Antibody Fv variants against an actinomycete nuclear transport factor 2 family protein

Target, a nuclear transport factor 2 family protein from Actinomycetes: MTDVPVEALEERRRRALLSGDAAELARLMDEDCVYIHSSGFIDSGRNMIDKIERGDVRYHRLDFADESVHHLPTTTVFVYRQIADMELKGLPHGSDTLCSAVWATDAAGGARLISFHSAFMERAA
Starting antibody Fv, heavy chain (H:) then light chain (L:): VH: EVQLVESGGGLVQPGGSLRLSCAASGFTFSSYDMSWVRQAPGKGLEWVSVIHKNGRTYYADSVKGRFTISRHNSKNTLYLQMNSLRAEDTAVYYCAREVLGFDVWGQGTTVTVSS VL: DIVMTQSPSFLSASVGDRVTITCRASQGIYLDLVAWYQQKPGKAPKLLIYAADRLQSGVPSRFSGSGSGTEFTLTISSLQPEDFATYYCQQDQMGPKSTFGQGTKLEIK

Here is the predicted structure of the unmutated complex.
């Protein structure tokens, strides 16, 4: 009956992205996680982690703000604003997004990210 | 002088097999993702397969289960093993290097599948 | 799979014209990773534009790219005789699959 410790899990995910720790991401994310990027591209947890593992995607900044948490019996929804700086094969990208992350408990009592969705906050510039 | 040279094309009957090779030179082959792209006579470009620098592979649905991409990094060579060939596999096959787009292409090798 | 639909499929133009070719994606493109290629008969394709708007080294500045999300364009600002060719857009997911548009044949008027 313990709520998913989503703030701690999301801090682990944030640190893993910043350090490029693909093994930690694989512990946190379901390999079939539905990962919707801010452009609308639908990725999987497996493919997202592989981009990190190859060194093609590198995060330099990930700031989380305006967090809210919605607990259900076996799932928790974490909603937050994300400010990110990253690069793809050396090409820089920045974003400011509203994100939704869905964590589900498994039979062993662990939790995994099963869905992630981001949408652009920024409209004018 | 970055260069890719395909070989191994030819005439083969339906149901047959063929192995294409692509010899790379002028760059650190093991550091790049590599793809096969084909073009049927009079038609557009069709991506076939990629092998990433970490060895992970992906395939177009039209060839999945029949084609196998591989690489031999110490020989600077990319391969495409094509099994269970069909008439619709008839095309010029290009190998291509990927950065943020296919920045280097070979000349292509022609595969003709005909009874 | 992401379908890339080019418009027009065929274009007739004169030397000196401004030409625009559009590529529309069935789904938002990862980090706007759209490339544009030129292909002349009997030759391998040549990369012109990558990441939607970046000019490849050695490509004349009359070529430019733009777009984001699901709609991307290639523009030739002043058409030259050597620019008559077939043009393809291509999306890349940097992981799973890549797809090309069906092509746009640009011919002399």
């Amino acid at each position: 009956m313990t709520d998913v410790p989503v703030e701690a899990l999301e801090e682990r995910r944030r640190r893993a992205l910043l350090s490029g720790d693909a093994a930690e991401l694989a512990r946190l994310m379901d390999e079939d996680c539905v990962y919707i990027h801010s452009s609308g591209f639908i990725d999987s947890g497996r493919n997202m982690i592989d981009k990190i593992e190859r060194g093609d995607v590198r995060y330099h900044r990930l700031d989380f703000a305006d967090e809210s948490v919605h607990h259900l019996p076996t799932t928790t929804v974490f909603v937050y604003r994300q400010i990110a700086d990253m690069e793809l094969k050396g090409l820089p990208h920045g974003s400011d997004t509203l994100c939704s992350a869905v964590w589900a408990t498994d039979a062993a009592g662990g939790a995994r990210l099963i869905s992630f969705h981001s949408a652009f906050m920024e409209r004018a510039a | 002088e970055v260069q890719l040279v395909e070989s191994g094309g030819g005439l083969v009957q339906p149901g047959g097999s063929l192995r294409l090779s692509c010899a790379a030179s002028g760059f650190t082959f093991s550091s790049y993702d590599m793809s096969w792209v084909r073009q049927a006579p009079g038609k557009g470009l069709e991506w076939v397969s990629v092998i990433h620098k970490n060895g992970r592979t992906y395939y177009a649905d039209s060839v999945k289960g029949r084609f196998t991409i591989s690489r031999h990094n110490s020989k600077n060579t990319l391969y495409l093993q094509m099994n269970s060939l069909r008439a619709e596999d008839t095309a010029v096959y290009y190998c291509a290097r990927e950065v943020l787009g296919f920045d280097v292409w070979g000349q292509g090798t022609t595969v003709t599948v005909s009874s | 799979d992401i379908v890339m639909t080019q418009s027009p499929s065929f274009l007739s133009a004169s030397v000196g014209d401004r030409v625009t070719i559009t590529c529309r994606a069935s789904q938002g493109i990862y980090l706007d990773l759209v490339a544009w290629y030129q292909q002349k008969p009997g030759k391998a394709p040549k990369l012109l534009i990558y990441a939607a708007d970046r000019l490849q080294s050695g490509v004349p500045s009359r070529f430019s790219g733009s777009g984001s999300g699901t709609e991307f364009t290639l523009t030739i600002s002043s058409l030259q005789p050597e620019d008559f060719a077939t043009y393809y857009c291509q999306q890349d997911q940097m992981g799973p699959k890549s797809t090309f548009g069906q092509g746009t044949k640009l011919e002399i008027k």

Residues were numbered sequentially along each chain, and only antibody residues carry an H: or L: prefix here. The structures were computed, and the effect of each sequence change was inferred from how a structure prediction model rated the interface; nothing was measured.

The site joined a charged helix to a greasier sheet. The helix offered target Asn47, Asp50, Lys51, Glu53 and Arg54, with Asp56 just beyond it. The strands offered His37, Phe41, Met86, Leu88 and Leu91, with Ser39 and Lys89 in nearby loops. In the starting model the heavy chain mostly covered the charged part: H:Asp33 paired with target Lys89, H:Lys53 with Asp56 and H:Arg56 with Asp50. The light chain lay largely over the sheet, with L:Tyr30 and L:Leu31 against its hydrophobic side chains. The starting design was the first reference, and every variant was compared with the reference of the moment.

The first variant had histidine in place of H:Lys53 and glutamate in place of L:Gly95. The lysine, in CDR-H2, formed a salt bridge with target Asp56 while sitting near the like charges of Arg54 and Lys89; the glycine, in CDR-L3, made only slight contact with Lys51 and Arg54. Modelled in complex with the target, this variant was seemingly a weaker binder, and the reference stayed. The histidine packed against Arg54 and hydrogen-bonded to its backbone, but the salt bridge was gone, a plausible cost since histidine is mostly uncharged at neutral pH.

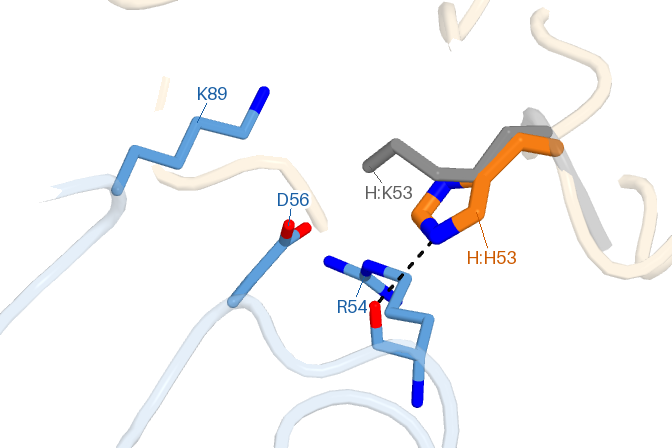
Close-up of histidine in place of H:Lys53 near target Arg54, Asp56 and Lys89, with the old side chain gray, the new one orange and the target's residues blue. Here and below, any dashes link polar atoms that lie close in one sampled model; only those that persist from model to model count as bonds in the text.

The next variant carried phenylalanine in place of H:Leu100, valine in place of L:Gly28 and asparagine in place of L:Pro96. H:Leu100, in CDR-H3, packed against target Leu88, Lys89 and Leu91; L:Gly28 grazed the Ser39 to Phe41 stretch, and L:Pro96 rested on Asn47. With these mutations the binder was predicted to bind the target far less readily, and the reference was kept. The phenylalanine no longer packed on Leu88, while the asparagine gained a hydrogen bond to Arg54. The bulkier ring may have suited this spot less well than leucine.

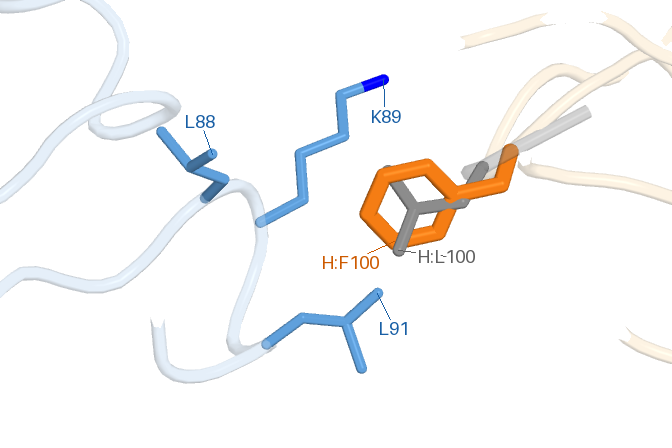
Close-up of phenylalanine in place of H:Leu100 near target Leu88, Lys89 and Leu91.

Another variant had aspartate in place of H:Glu98 and phenylalanine in place of L:Tyr30. The glutamate, in CDR-H3, barely met target Lys89, whereas the tyrosine, in CDR-L1, packed on His37, Phe41 and Lys51. The modelled complex appeared more stable than the reference, so both mutations were carried forward. H:Asp98 now made a backbone hydrogen bond to Lys89, and L:Phe30 kept all the tyrosine's packing. Losing a hydroxyl that had no recorded partner may have helped in this greasy area, though the two mutations were not separated.

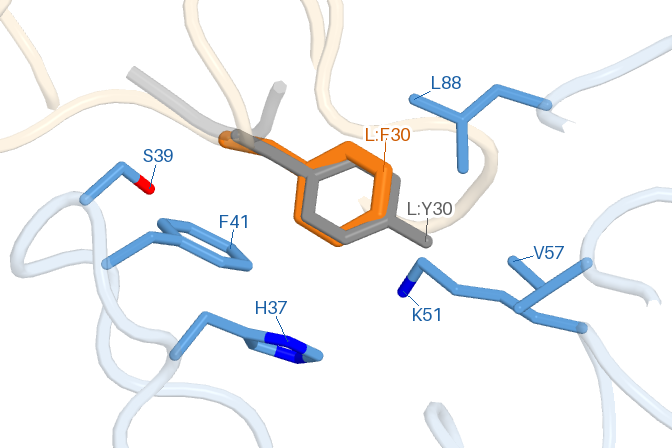
Close-up of phenylalanine in place of L:Tyr30 near target His37, Ser39, Phe41, Lys51, Val57 and Leu88.

Then came asparagine in place of H:Asp33, asparagine in place of H:Arg56 and tryptophan in place of L:Arg54. In the reference, H:Asp33 paired with target Lys89 despite lying near Asp56, H:Arg56 paired with Asp50 but sat near Arg46, and L:Arg54 packed on Leu91. Against the reference, the set was predicted to underperform by a wide margin and was dropped. The model settled on no reliable placement, so new contacts could not be read. Removing two charged partners at once is a likely contributor.

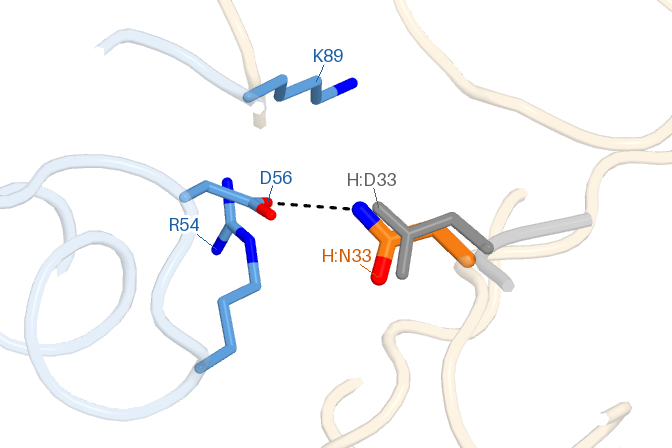
Close-up of asparagine in place of H:Asp33 near target Arg54, Asp56 and Lys89.

The following variant put glutamate in place of H:Asp33 and glutamine in place of H:Tyr58, a CDR-H2 residue that hydrogen-bonded to target Asn47. It was seemingly a much weaker binder in the model, and the reference stood. The glutamate kept the salt bridge to Lys89 and added one to Arg54, but the glutamine hardly touched Asn47. With the charge at position 33 preserved, the lost tyrosine contact may have mattered more.

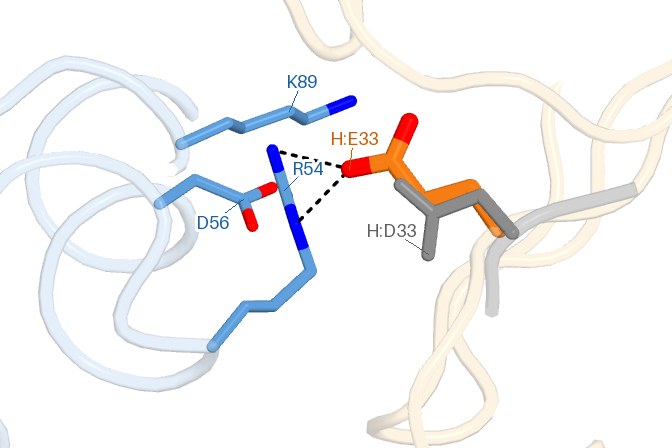
Close-up of glutamate in place of H:Asp33 near target Arg54, Asp56 and Lys89.

Next were tryptophan in place of L:Phe30, isoleucine in place of L:Arg54 and asparagine in place of L:Met94. L:Met94, in CDR-L3, packed on target Lys51, Asp56, Leu88 and Lys89 and made a backbone hydrogen bond to Arg54. The binder was now expected to bind far less readily, and the reference was unchanged. The tryptophan reached Val57 as well as the old contacts, but the isoleucine held nothing steadily, and the asparagine kept the backbone bond while packing only on Phe41. A short polar side chain probably covers this surface less well than methionine.

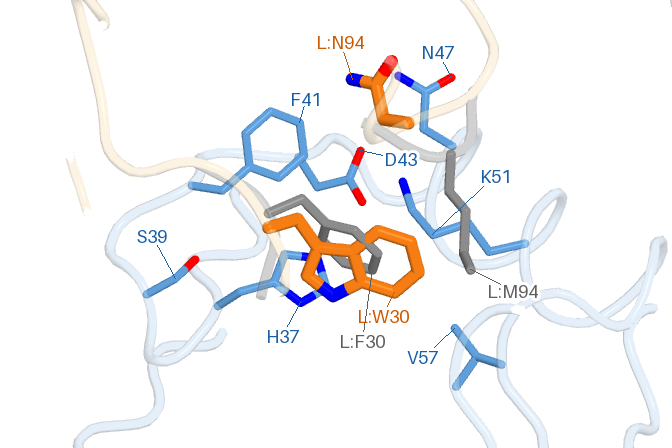
Close-up of tryptophan in place of L:Phe30 and asparagine in place of L:Met94 near target His37, Ser39, Phe41, Asp43, Asn47, Lys51 and Val57.

A further variant had asparagine in place of H:Lys53, which paired with target Asp56, and tyrosine in place of L:Leu33, which brushed Leu88. Its modelled complex appeared far less stable than the reference and was not adopted. The tyrosine packed on Leu88, but the asparagine found no steady contact. Being neutral, it could not replace the lysine's salt bridge, which may explain part of the drop.

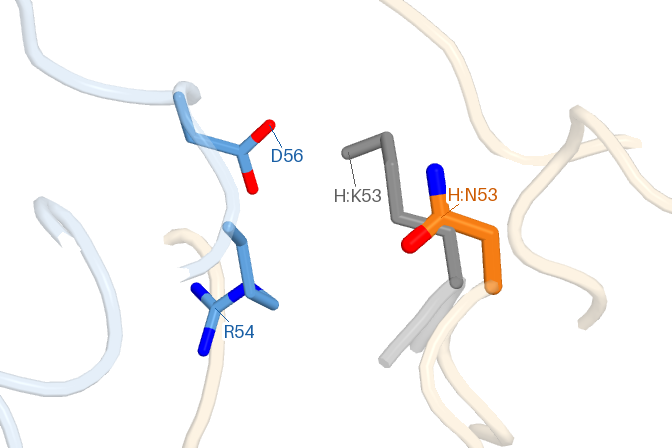
Close-up of asparagine in place of H:Lys53 near target Arg54 and Asp56.

Methionine in place of H:Arg56, serine in place of L:Arg54 and proline in place of L:Met94 were tried together. They replaced the salt bridge to target Asp50, the packing on Leu91 and the broad methionine contact around Lys51 and Leu88. The prediction had this set falling far short of the reference, which was retained. No trustworthy pose emerged, so the cause stays open; methionine at H:56 could not, at least, have paired with Asp50 by charge.

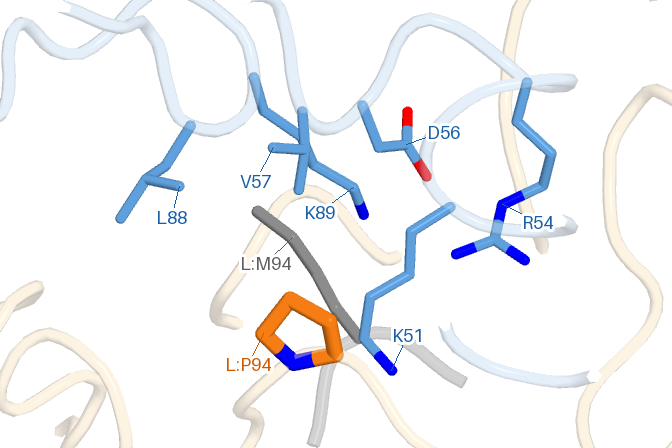
Close-up of proline in place of L:Met94, the variant laid onto the earlier design's pose, near target Lys51, Arg54, Asp56, Val57, Leu88 and Lys89.

The variant after that had histidine in place of H:Asp98, which held target Lys89 through its backbone, and leucine in place of L:Phe30, which packed on His37, Phe41 and Lys51. As modelled, it was seemingly a much weaker binder, and the reference remained. Its placement was too uncertain to give contacts. Trading an acid for histidine beside a lysine removes a favorable charge, a possible factor.

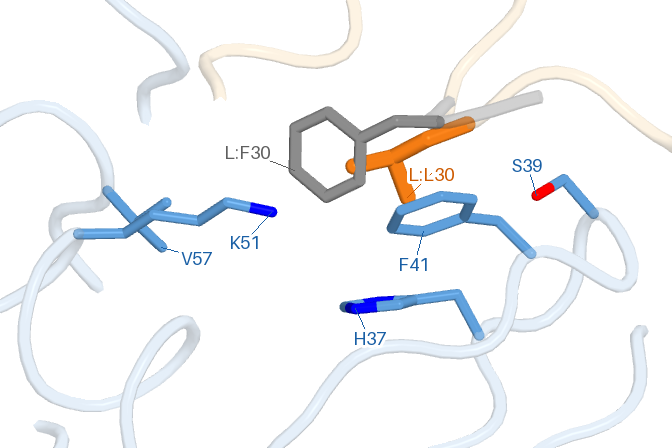
Close-up of leucine in place of L:Phe30 near target His37, Ser39, Phe41, Lys51 and Val57.

Leucine in place of H:Arg56 and valine in place of L:Pro96 followed. The arginine paired with target Asp50, and the proline packed on Asn47. The binder was predicted to bind much less readily, so neither mutation was kept. Again the model gave no dependable pose. A greasy leucine offers nothing polar to Asp50, which may have contributed.

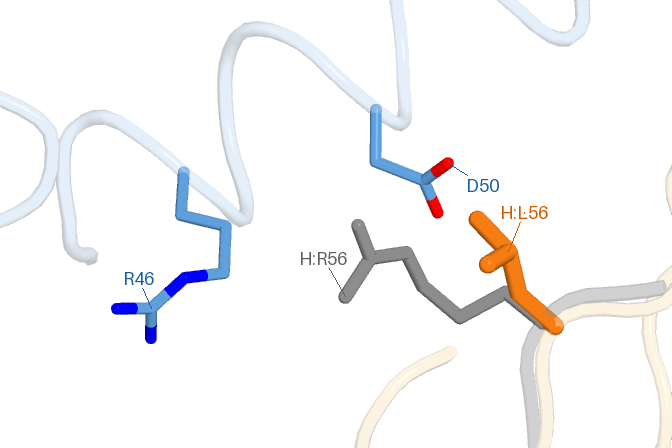
Close-up of leucine in place of H:Arg56, the variant laid onto the earlier design's pose, near target Arg46 and Asp50.

Another variant placed tyrosine at two positions, in place of H:Lys53 and in place of L:Phe30, the latter restoring the starting residue. The lysine paired with target Asp56; the phenylalanine packed on His37, Phe41 and Lys51. The complex appeared far less stable than the reference in the prediction, and the reference held. H:Tyr53 packed on Arg54 and hydrogen-bonded to its backbone, while L:Tyr30 lost its packing on Lys51. Losing the charge pair with Asp56 is the likelier problem, although several contacts gained elsewhere leave the size of the drop unexplained.

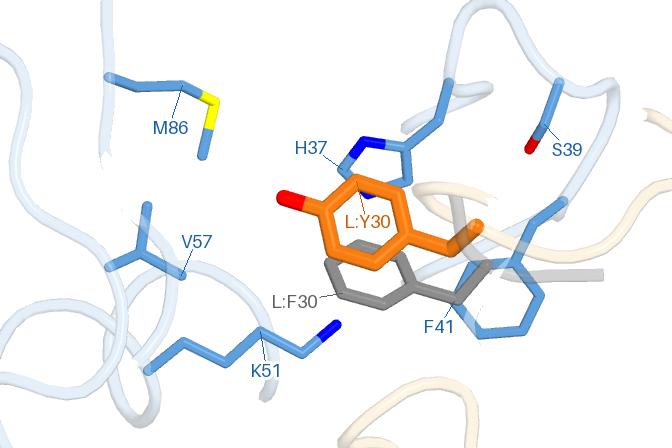
Close-up of tyrosine in place of L:Phe30 near target His37, Ser39, Phe41, Lys51, Val57 and Met86.

Next came glutamine in place of H:Arg56, tyrosine in place of L:Gly28 and valine in place of L:Ile29. The arginine paired with target Asp50 near the like charge of Arg46, the glycine barely met Ser39, Gly40 and Phe41, and the isoleucine made a backbone hydrogen bond to Ser39. This set was predicted to outperform the reference and became the new one. The glutamine hydrogen-bonded to Asp50, Glu53 and Arg54, the tyrosine packed on Ser39 and Gly40, and the valine kept the backbone bond. A long, neutral amide can engage acidic and basic neighbours alike, which may suit this mixed helix, but no variant isolated it.

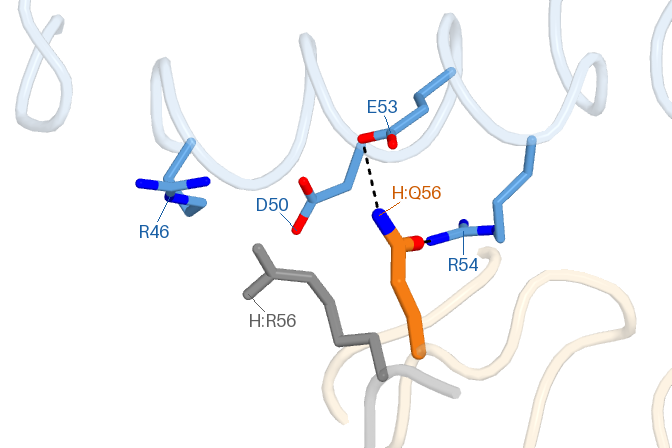
Close-up of glutamine in place of H:Arg56 near target Arg46, Asp50, Glu53 and Arg54.

The next variant had glutamine in place of L:Met94 and leucine in place of L:Pro96. The methionine packed around target Lys51, Asp56, Leu88 and Lys89; the proline packed on Asn47. It was seemingly a far weaker binder in the model, and the reference stayed. Locally the contacts looked good: the glutamine hydrogen-bonded to Lys51, and the leucine reached Phe41 and Asn47. Yet the H:Asp33 salt bridge to Lys89 disappeared, so a weakened heavy-chain hold is one possible reason.

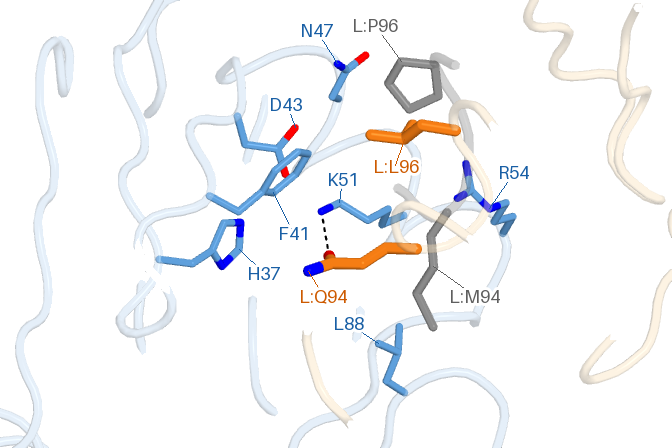
Close-up of glutamine in place of L:Met94 and leucine in place of L:Pro96 near target His37, Phe41, Asp43, Asn47, Lys51, Arg54 and Leu88.

Glutamine in place of H:His52 was then paired with glutamate in place of H:Asp98. The histidine packed on and hydrogen-bonded to target Arg54; the aspartate held Lys89 by a salt bridge and a backbone hydrogen bond. The binder was expected to bind far less readily, and the reference was not replaced. The glutamine only packed on Arg54, and the glutamate barely reached Lys89. As both acids carry the same charge, the shorter side chain may simply fit better here.

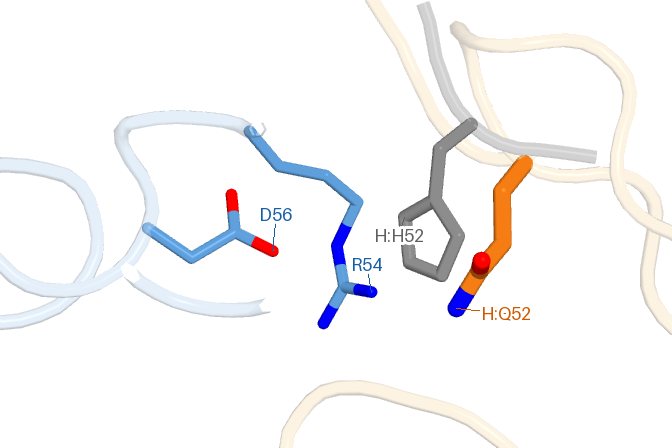
Close-up of glutamine in place of H:His52 near target Arg54 and Asp56.

The best design overall was therefore the variant with H:Gln56, L:Tyr28 and L:Val29, which also carried H:Asp98 and L:Phe30. It was predicted to be a far stronger binder than the starting design.

Final design, heavy chain then light chain: VH: EVQLVESGGGLVQPGGSLRLSCAASGFTFSSYDMSWVRQAPGKGLEWVSVIHKNGQTYYADSVKGRFTISRHNSKNTLYLQMNSLRAEDTAVYYCARDVLGFDVWGQGTTVTVSS VL: DIVMTQSPSFLSASVGDRVTITCRASQYVFLDLVAWYQQKPGKAPKLLIYAADRLQSGVPSRFSGSGSGTEFTLTISSLQPEDFATYYCQQDQMGPKSTFGQGTKLEIK

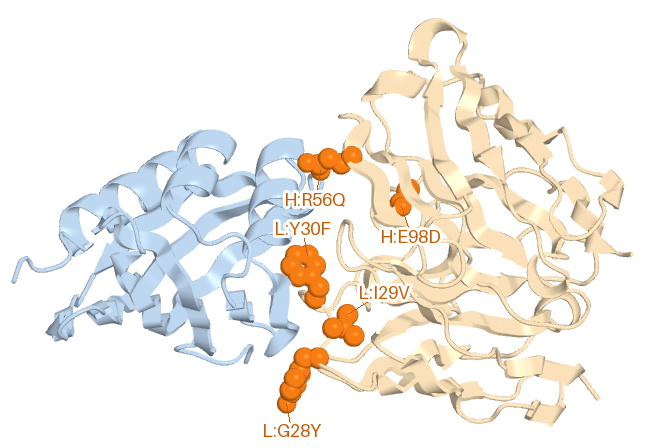
The whole final complex, with the target pale blue, the binder pale orange and the side chains that differ from the start shown as orange spheres.

Every variant combined mutations, so these lessons are what the predictions favor, not isolated effects. Target Lys89 seems to want acids: aspartate at H:33 and, at H:98, aspartate rather than glutamate or histidine. Target Asp56 seems to want the positive charge of H:Lys53; histidine, asparagine and tyrosine all appeared in weaker variants. Along the helix, H:56 favors a long side chain that can hydrogen-bond: glutamine did best, arginine was workable, and asparagine, methionine and leucine featured only in losing sets. H:His52 and H:Tyr58 are best left alone, as is H:Leu100 against Leu91.

Over the sheet, L:30 favors phenylalanine, with tryptophan and leucine both found in much weaker sets. L:Met94 and L:Pro96 are safest unchanged, since every set that altered them fell far behind, even when new contacts formed. L:Arg54, packed on Leu91, has the same record. Tyrosine at L:28 and valine at L:29 were acceptable in the best design, but their own shares are unknown. Above all, the predictions advise against giving up a charge pair with Lys89 or Asp56 for extra packing nearby.